The target is a RES domain-containing protein from the Bacteroidota/Chlorobiota group, possibly just one domain of it. The site in question consists mostly of loops, with a few helical residues.

The target sequence: MFVYRISLARWAGALSGSGRPGRWNSAGQYVVYTASSRALSCLEYLVHVGGERAFMRYKLTQIEIPDKCSRQIILPASLPENWHRVQNYHLCQPVGDRWADGLESLILMVPSAIISDEFNIIINPAHPQFSQVKISEIKDFTFDQRL

The starting design, a 94-residue minibinder: HITLDFIEELYYDQSDAMVNKFAKEIKEVPKEDKKKFTKDFLKKLEKAMKKFIKKFLKNAKKLGFSEKETKDFVKLIKEIHKAVKKYIIERFLN

Backbone model:
């Protein structure tokens, strides 16, 4: 399967985890967030960044994950109704932390809080199968000026 | 206008760079040396945290942060450091 990540150019070229807290990880849990499509990766990035984007250099990275690699899927029905609200990360973080700490699978497929019928894909760099994850393409990315 | 959220992002950029470099380097370290290499890294990580805090404290008044905001932010950086240290210990020393 292919997954997608937008980053500043200086961070592209490596599948490096971040200790930043996210909806699905507490601070200090090193995981990689990707999206199921290029369009979704763009939307996810836009909601996380404020300020001037026109002066930054971005890359769009395509990542290949072999279909035989282990996965878990979190369905929206298994989550509290308000899980998608920005103030409610504490509802999702334990799920992602347990998955990551337990090395339960290479990837965790989670619903997007932006497009609820679409998935984001979280990759655990500590999982034994991470060596099978490969960057297939890195391209320059420019946000449309109307955004 | 520099916010505490922006300075927090700088700290994560620093710690992410250090941790990811360490994670690559330790793969090339002989098995018998990995514990020492990890303990040396934890010392470097703590020194970097203390240096970051010292620089923040020098500039906090000039950037317009209150004494309460400054104190709370230093506490936050120390909590992030503890979480990263715990992660390194659990993954690489145990």
């Amino acid at each position: 399967m292919f997954v997608y990540r937008i980053s500043l150019a200086r961070w592209a070229g490596a599948l490096s985890g971040s200790g930043r807290p996210g909806r699905w990880n507490s601070a200090g849990q090193y995981v990689v967030y990707t999206a199921s499509s290029r369009a979704l990766s763009c939307l996810e990035y836009l909601v996380h960044v404020g300020g001037e984007r026109a002066f930054m250099r971005y890359k769009l990275t395509q990542i290949e994950i072999p279909d035989k690699c282990s996965r878990q899927i979190i369905l929206p029905a298994s989550l509290p109704e308000n899980w998608h609200r920005v103030q409610n990360y504490h509802l999702c973080q334990p799920v992602g932390d347990r998955w990551a700490d337990g090395l339960e699978s290479l990837i965790l497929m989670v619903p997007s809080a932006i497009i609820s019928d679409e998935f984001n894909i979280i990759i655990n760099p500590a999982h034994p199968q991470f060596s099978q994850v490969k960057i297939s393409e890195i391209k320059d990315f420019t946000f449309d000026q109307r955004l | 206008h520099i916010t505490l959220d922006f300075i927090e992002e700088l700290y994560y950029d620093q710690s992410d760079a250090m941790v990811n470099k360490f994670a690559k380097e330790i793969k090339e370290v002989p098995k018998e040396d990995k514990k020492k290499f990890t303990k040396d890294f934890l010392k470097k990580l703590e020194k970097a945290m203390k240096k970051f805090i010292k620089k923040f404290l020098k500039n906090a008044k000039k950037l317009g942060f209150s004494e309460k905001e400054t104190k709370d932010f230093v506490k936050l950086i120390k909590e992030i450091h503890k979480a990263v240290k715990k992660y390194i210990i659990e993954r690489f020393l145990n």

The binder's first helix lies against the target loop from Ser16 to Pro21 and also meets target Arg10 and Trp11. Its third helix approaches target Asp101 and Ala126, and both helices touch target Tyr30. All structures and outcomes here, however believable, are computed rather than measured. Each variant is made from the best design so far, the incumbent, and judged against it.

What happens with arginine in place of Tyr12 and leucine in place of Val19, both in the binder's first helix? Tyr12 rests on target Gly19, Arg20 and Pro21, and Val19 on target Tyr30. The modelled interface deteriorates sharply, and no reliable pose emerges. A positive charge beside target Arg20 could be unwelcome, but either mutation might be responsible.

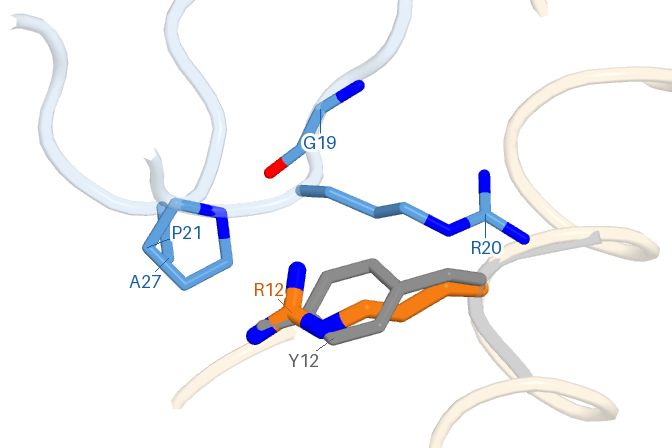
Arginine (orange) in place of binder Tyr12 (gray), overlaid on the earlier pose, with target Gly19, Arg20, Pro21 and Ala27 in blue. Here and below, any dashes link polar atoms that lie close in one sampled model; the text counts only contacts that most of the models share.

What about leucine in place of Val19 alone, changing only that contact with target Tyr30? Again the modelled interface deteriorates badly, leaving the binder's placement uncertain. One extra carbon is enough, which suggests that the space beside the ring suits a short side chain.

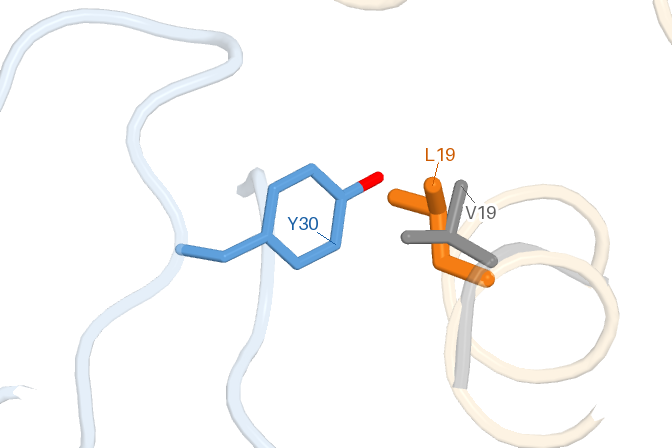
Leucine in place of binder Val19, overlaid on the earlier pose beside target Tyr30.

How does the binder fare with aspartate in place of Tyr12 and glycine in place of Asn20? Tyr12 covers target Gly19 to Pro21, while Asn20, two turns along, touches target Ser16 and hydrogen-bonds to the backbone of Gly17. A large deterioration follows, with no dependable model of the complex. Losing both a ring and an amide plausibly loosens both ends of the loop contact.

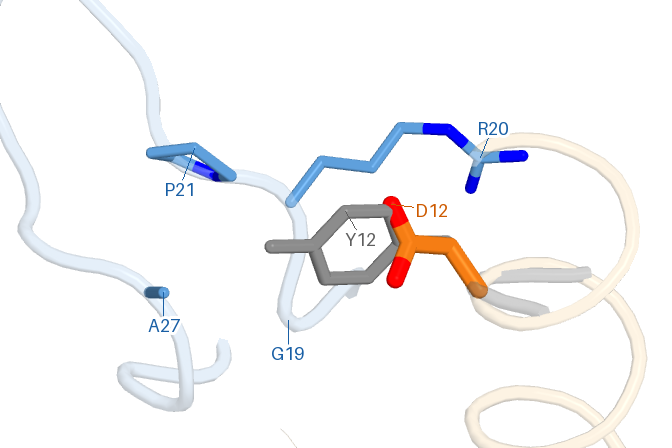
Aspartate in place of binder Tyr12, overlaid on the earlier pose near target Gly19, Arg20 and Pro21.

What does methionine do in place of Val84? This third-helix valine sits against target Tyr30. The modelled interface deteriorates greatly, and the new contacts cannot be trusted. As at binder position 19, a longer hydrophobic side chain may fit poorly where a compact one serves.

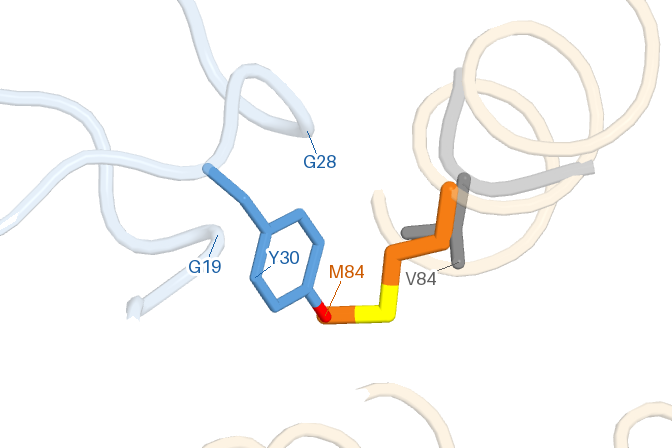
Methionine in place of binder Val84, with target Gly19, Gly28 and Tyr30.

And threonine in place of Tyr12, with glutamine in place of Asn20? The original pair holds the target loop, around Arg20 and Gly17 respectively. This variant deteriorates steeply and finds no convincing pose. Threonine offers less surface and glutamine carries its amide farther out, though their effects cannot be separated.

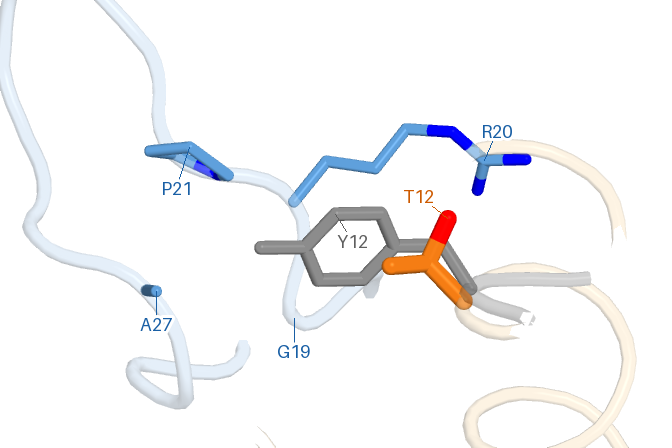
Threonine in place of binder Tyr12, overlaid on the earlier pose near target Gly19, Arg20 and Pro21.

What follows from histidine in place of Asn20 by itself? The asparagine meets target Ser16 and the backbone of Gly17. The modelled interface deteriorates severely, with no clear docking arrangement. Histidine can form hydrogen bonds too, but its ring may not present them in the geometry this backbone requires.

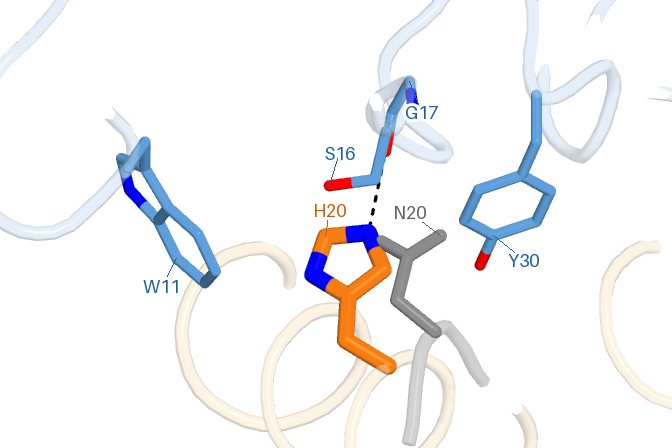
Histidine in place of binder Asn20, with target Trp11, Ser16, Gly17 and Tyr30.

How about serine in place of Asp16? This first-helix aspartate touches and hydrogen-bonds to target Ser18 and Tyr30, bonds to the backbone of Gly19, and forms a salt bridge with Arg20. The deterioration is large, and the binder cannot be placed reliably. Serine, shorter and uncharged, probably cannot sustain that network.

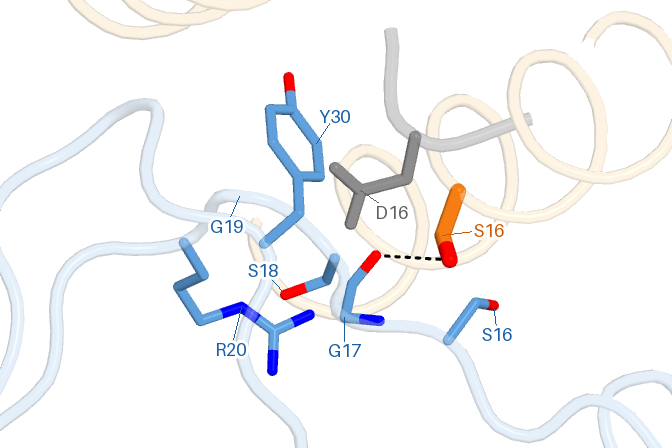
Serine in place of binder Asp16, with target Ser18, Gly19, Arg20 and Tyr30.

What comes of lysine in place of Tyr12 and tyrosine in place of Val84? The old residues lie on target Gly19 to Pro21 and on target Tyr30, respectively. The modelled interface deteriorates heavily, and the pose is unresolved. Repulsion from target Arg20 and crowding at Tyr30 are both reasonable suspects.

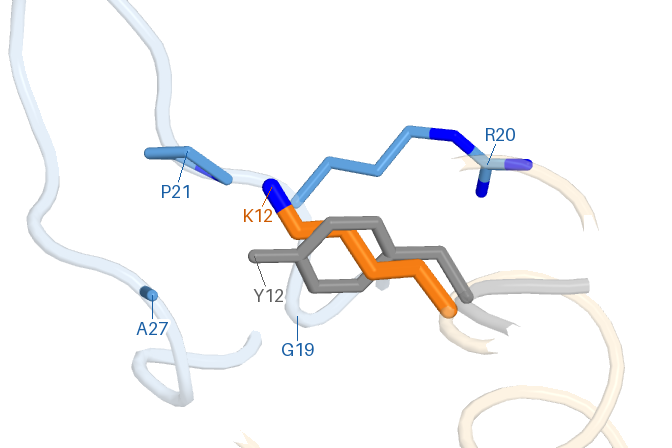
Lysine in place of binder Tyr12, overlaid on the earlier pose near target Gly19, Arg20 and Pro21.

Where does tyrosine in place of Asn20 lead? The contacts at issue are again target Ser16 and the Gly17 backbone. The modelled interface deteriorates, though less than with histidine. Tyrosine only grazes Ser16, and the backbone hydrogen bond disappears, a likely cost; elsewhere, binder Glu90 no longer sits near target Asp101. Since the larger ring does less harm, size alone cannot explain this position.

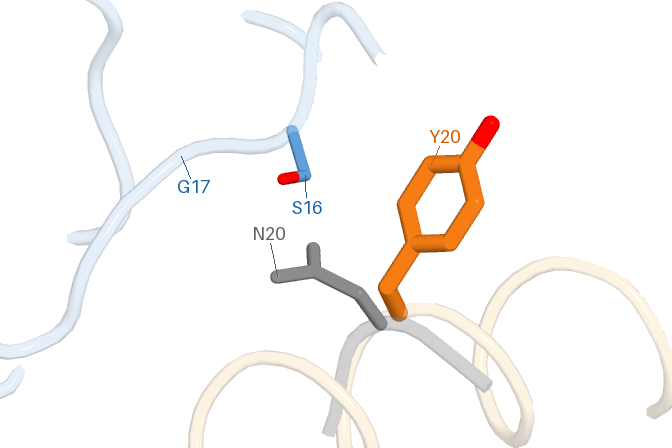
Tyrosine in place of binder Asn20, with target Ser16 and Gly17.

What would you expect from isoleucine in place of Ala83? This third-helix alanine just brushes target Ala27 and Gly28. The modelled interface deteriorates sharply, with no trustworthy pose. A light contact need not mean spare room, and the branched side chain may push against the loop.

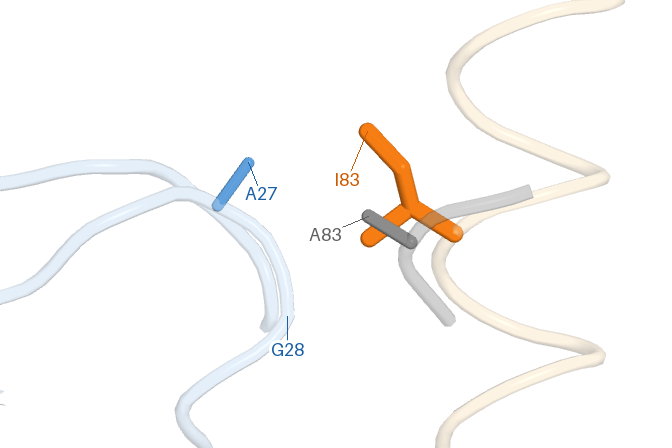
Isoleucine in place of binder Ala83, with target Ala27 and Gly28.

What of leucine in place of both Ser15 and Asp16? Ser15 scarcely reaches target Tyr30, whereas Asp16 bonds to target Ser18, Gly19, Arg20 and Tyr30. The modelled interface deteriorates and the placement is doubtful, so the starting design remains the incumbent. Leucine cannot supply aspartate's polar bonds, but no contacts explain why this setback is milder than with serine at position 16.

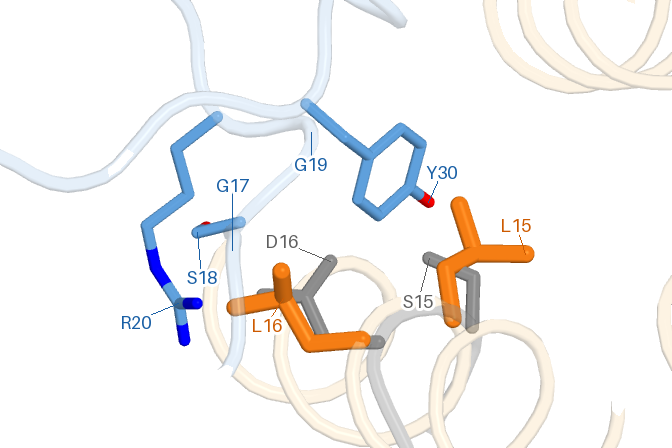
Leucines in place of binder Asp16 and Ser15, overlaid on the earlier pose near target Ser18, Arg20 and Tyr30.

How do aspartate in place of Glu9 and tryptophan in place of Tyr12 compare with the incumbent? In the first helix, Glu9 meets target Arg20 through packing, a salt bridge and a backbone hydrogen bond, while Tyr12 covers target Gly19 to Pro21. The modelled interface improves, and both mutations carry forward. Asp9 keeps the polar links but gives up the packing; Trp12 keeps the tyrosine's contacts and adds target Ala27. The broader ring is an attractive explanation, although neither mutation is tested alone.

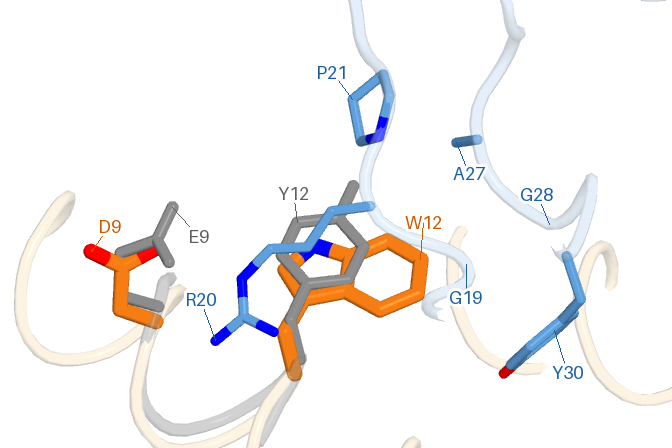
Tryptophan in place of binder Tyr12 and aspartate in place of Glu9, with target Gly19, Arg20, Pro21 and Ala27.

What is the effect of histidine in place of Asp16? In this incumbent, the aspartate touches target Trp11 and Ser18, hydrogen-bonds to Ser18 and the Gly19 backbone, and pairs with Arg20. The modelled interface deteriorates greatly, leaving no credible pose. A mostly neutral ring is probably a poor substitute for a small carboxylate here.

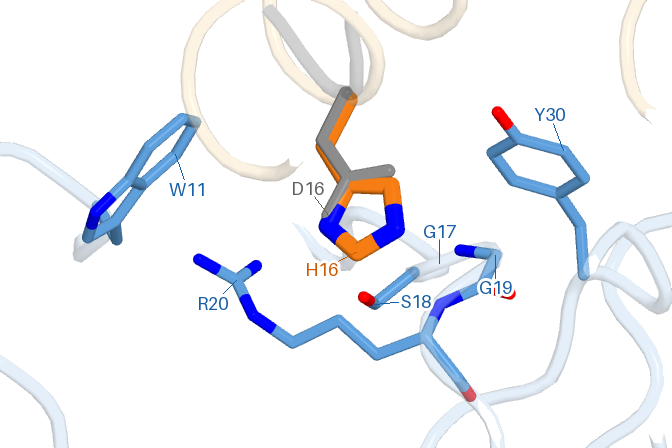
Histidine in place of binder Asp16, overlaid on the earlier pose near target Trp11, Ser18, Gly19 and Arg20.

What happens with serine in place of Asp9 and valine in place of Ser15? Asp9 has its salt bridge and backbone hydrogen bond to target Arg20, and Ser15 skims target Tyr30. The modelled interface improves, making this variant the incumbent. Ser9 retains the backbone bond without the salt bridge, Val15 still only skims Tyr30, and binder Asp16 regains packing on that ring. The charge at position 9 appears dispensable, but the contacts do not settle which mutation helps.

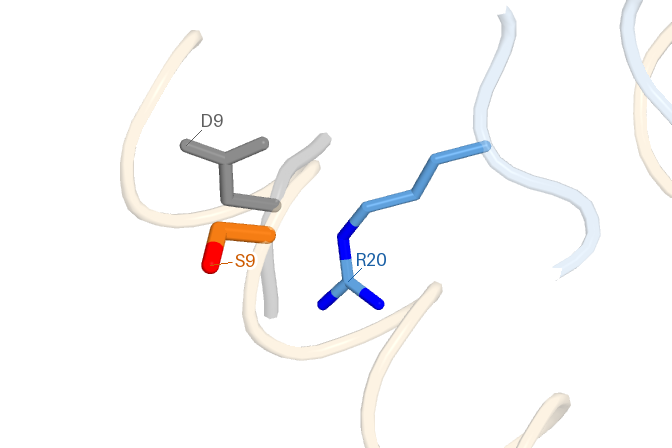
Serine in place of binder Asp9, with target Arg20.

And arginine in place of Glu90? This third-helix glutamate lies near target Asp101, which is also negative. Here the modelled interface improves, and the mutation is kept. Arg90 rests against Asp101 and forms a salt bridge with it. Binder Ser9 gains a hydrogen bond to target Arg20, and binder Arg91 trades a bond to the backbone of target Ala100 for one to that of Pro125. Turning repulsion into attraction is the likely reason.

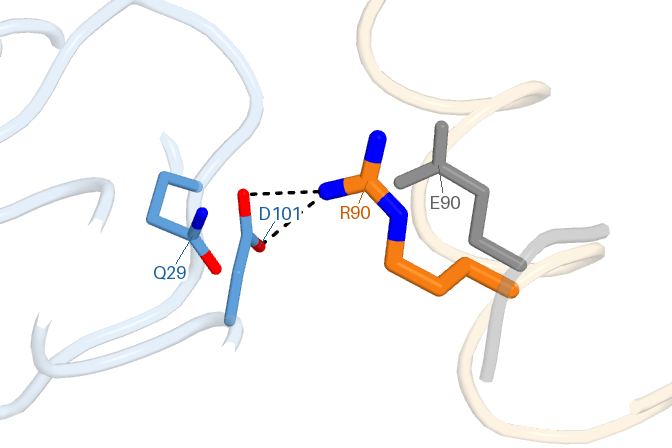
Arginine in place of binder Glu90, with target Gln29 and Asp101.

How does the design respond to lysine in place of Glu32 and asparagine in place of Tyr87? Glu32, in the second helix, has no lasting target contact; Tyr87, in the third, leans on target Tyr30. The modelled interface deteriorates. Lys32 makes no steady contact either, while Asn87 touches target Gly28 and hydrogen-bonds to Gln29, and binder Arg91 loses its bond to target Pro125. The new polar contact may not repay the lost aromatic packing, though an effect of Lys32 cannot be excluded.

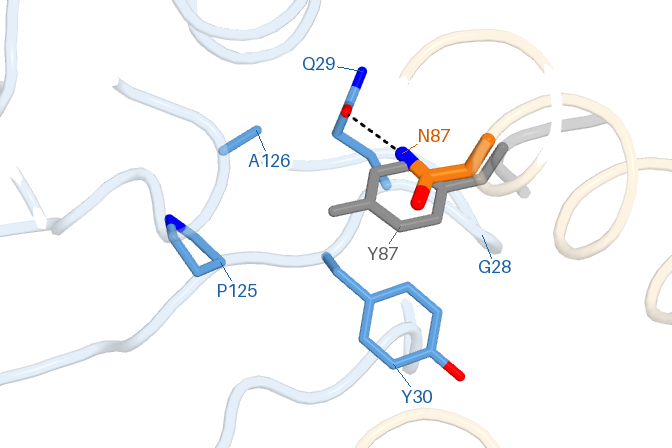
Asparagine in place of binder Tyr87, with target Gly28, Gln29, Tyr30 and Pro125.

What about threonine in place of Asp16 and leucine in place of Ala17? Asp16 ties together target Ser18, Gly19, Arg20 and Tyr30, and its neighbor hardly reaches target Trp11. The result is a large deterioration of the modelled interface. Both new residues contact Trp11, and Thr16 touches Tyr30 and hydrogen-bonds to it and to the Ser18 backbone, but its salt bridge is gone. Binder Ser9 loses its bonds to target Arg20, binder Trp12 shifts from target Pro21 to Gly28, and binder Asn20 gains a bond to target Ser16. The added contacts apparently cannot offset those lost around Arg20.

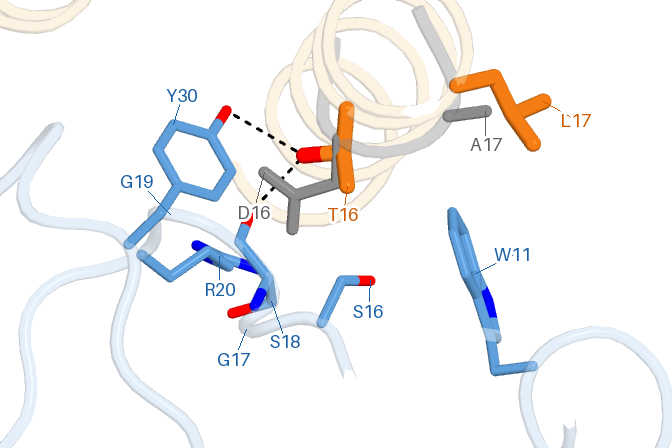
Threonine in place of binder Asp16 and leucine in place of Ala17, with target Trp11, Ser18, Arg20 and Tyr30.

The best design overall carries serine in place of Glu9, tryptophan in place of Tyr12, valine in place of Ser15 and arginine in place of Glu90. Its modelled interface improves greatly on the start and is predicted with confidence.

Its sequence: HITLDFIESLYWDQVDAMVNKFAKEIKEVPKEDKKKFTKDFLKKLEKAMKKFIKKFLKNAKKLGFSEKETKDFVKLIKEIHKAVKKYIIRRFLN

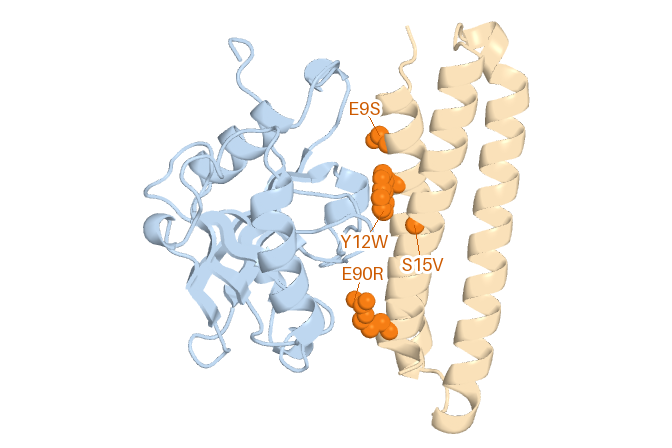
The whole final complex, with the target pale blue, the binder pale orange and side chains that differ from the start as orange spheres.

What, then, does this target want from a binder? The predictions favor a first helix fitted closely to the target's Ser16 to Pro21 loop. On the binder, that means aspartate at 16 for the network around target Arg20, asparagine at 20 for the loop backbone, and a broad aromatic at 12, with tryptophan in the best design. Binder Asp13, never varied, adds salt bridges to target Arg10 and Arg20. Serine at 9 and valine at 15 are favored as a pair, so position 9 need not be acidic.

Around target Tyr30, the predictions favor compact valines at binder positions 19 and 84 and, less certainly, tyrosine at 87. Opposite target Asp101 they favor arginine at 90, with binder Arg91 reaching target Pro125 and Ala126. They disfavor larger side chains at 19, 83 and 84, rings at 20, a negative charge at 90, and every tested loss of the aspartate at 16. Nonaromatic residues at 12 also look best avoided, though each is seen only alongside another mutation.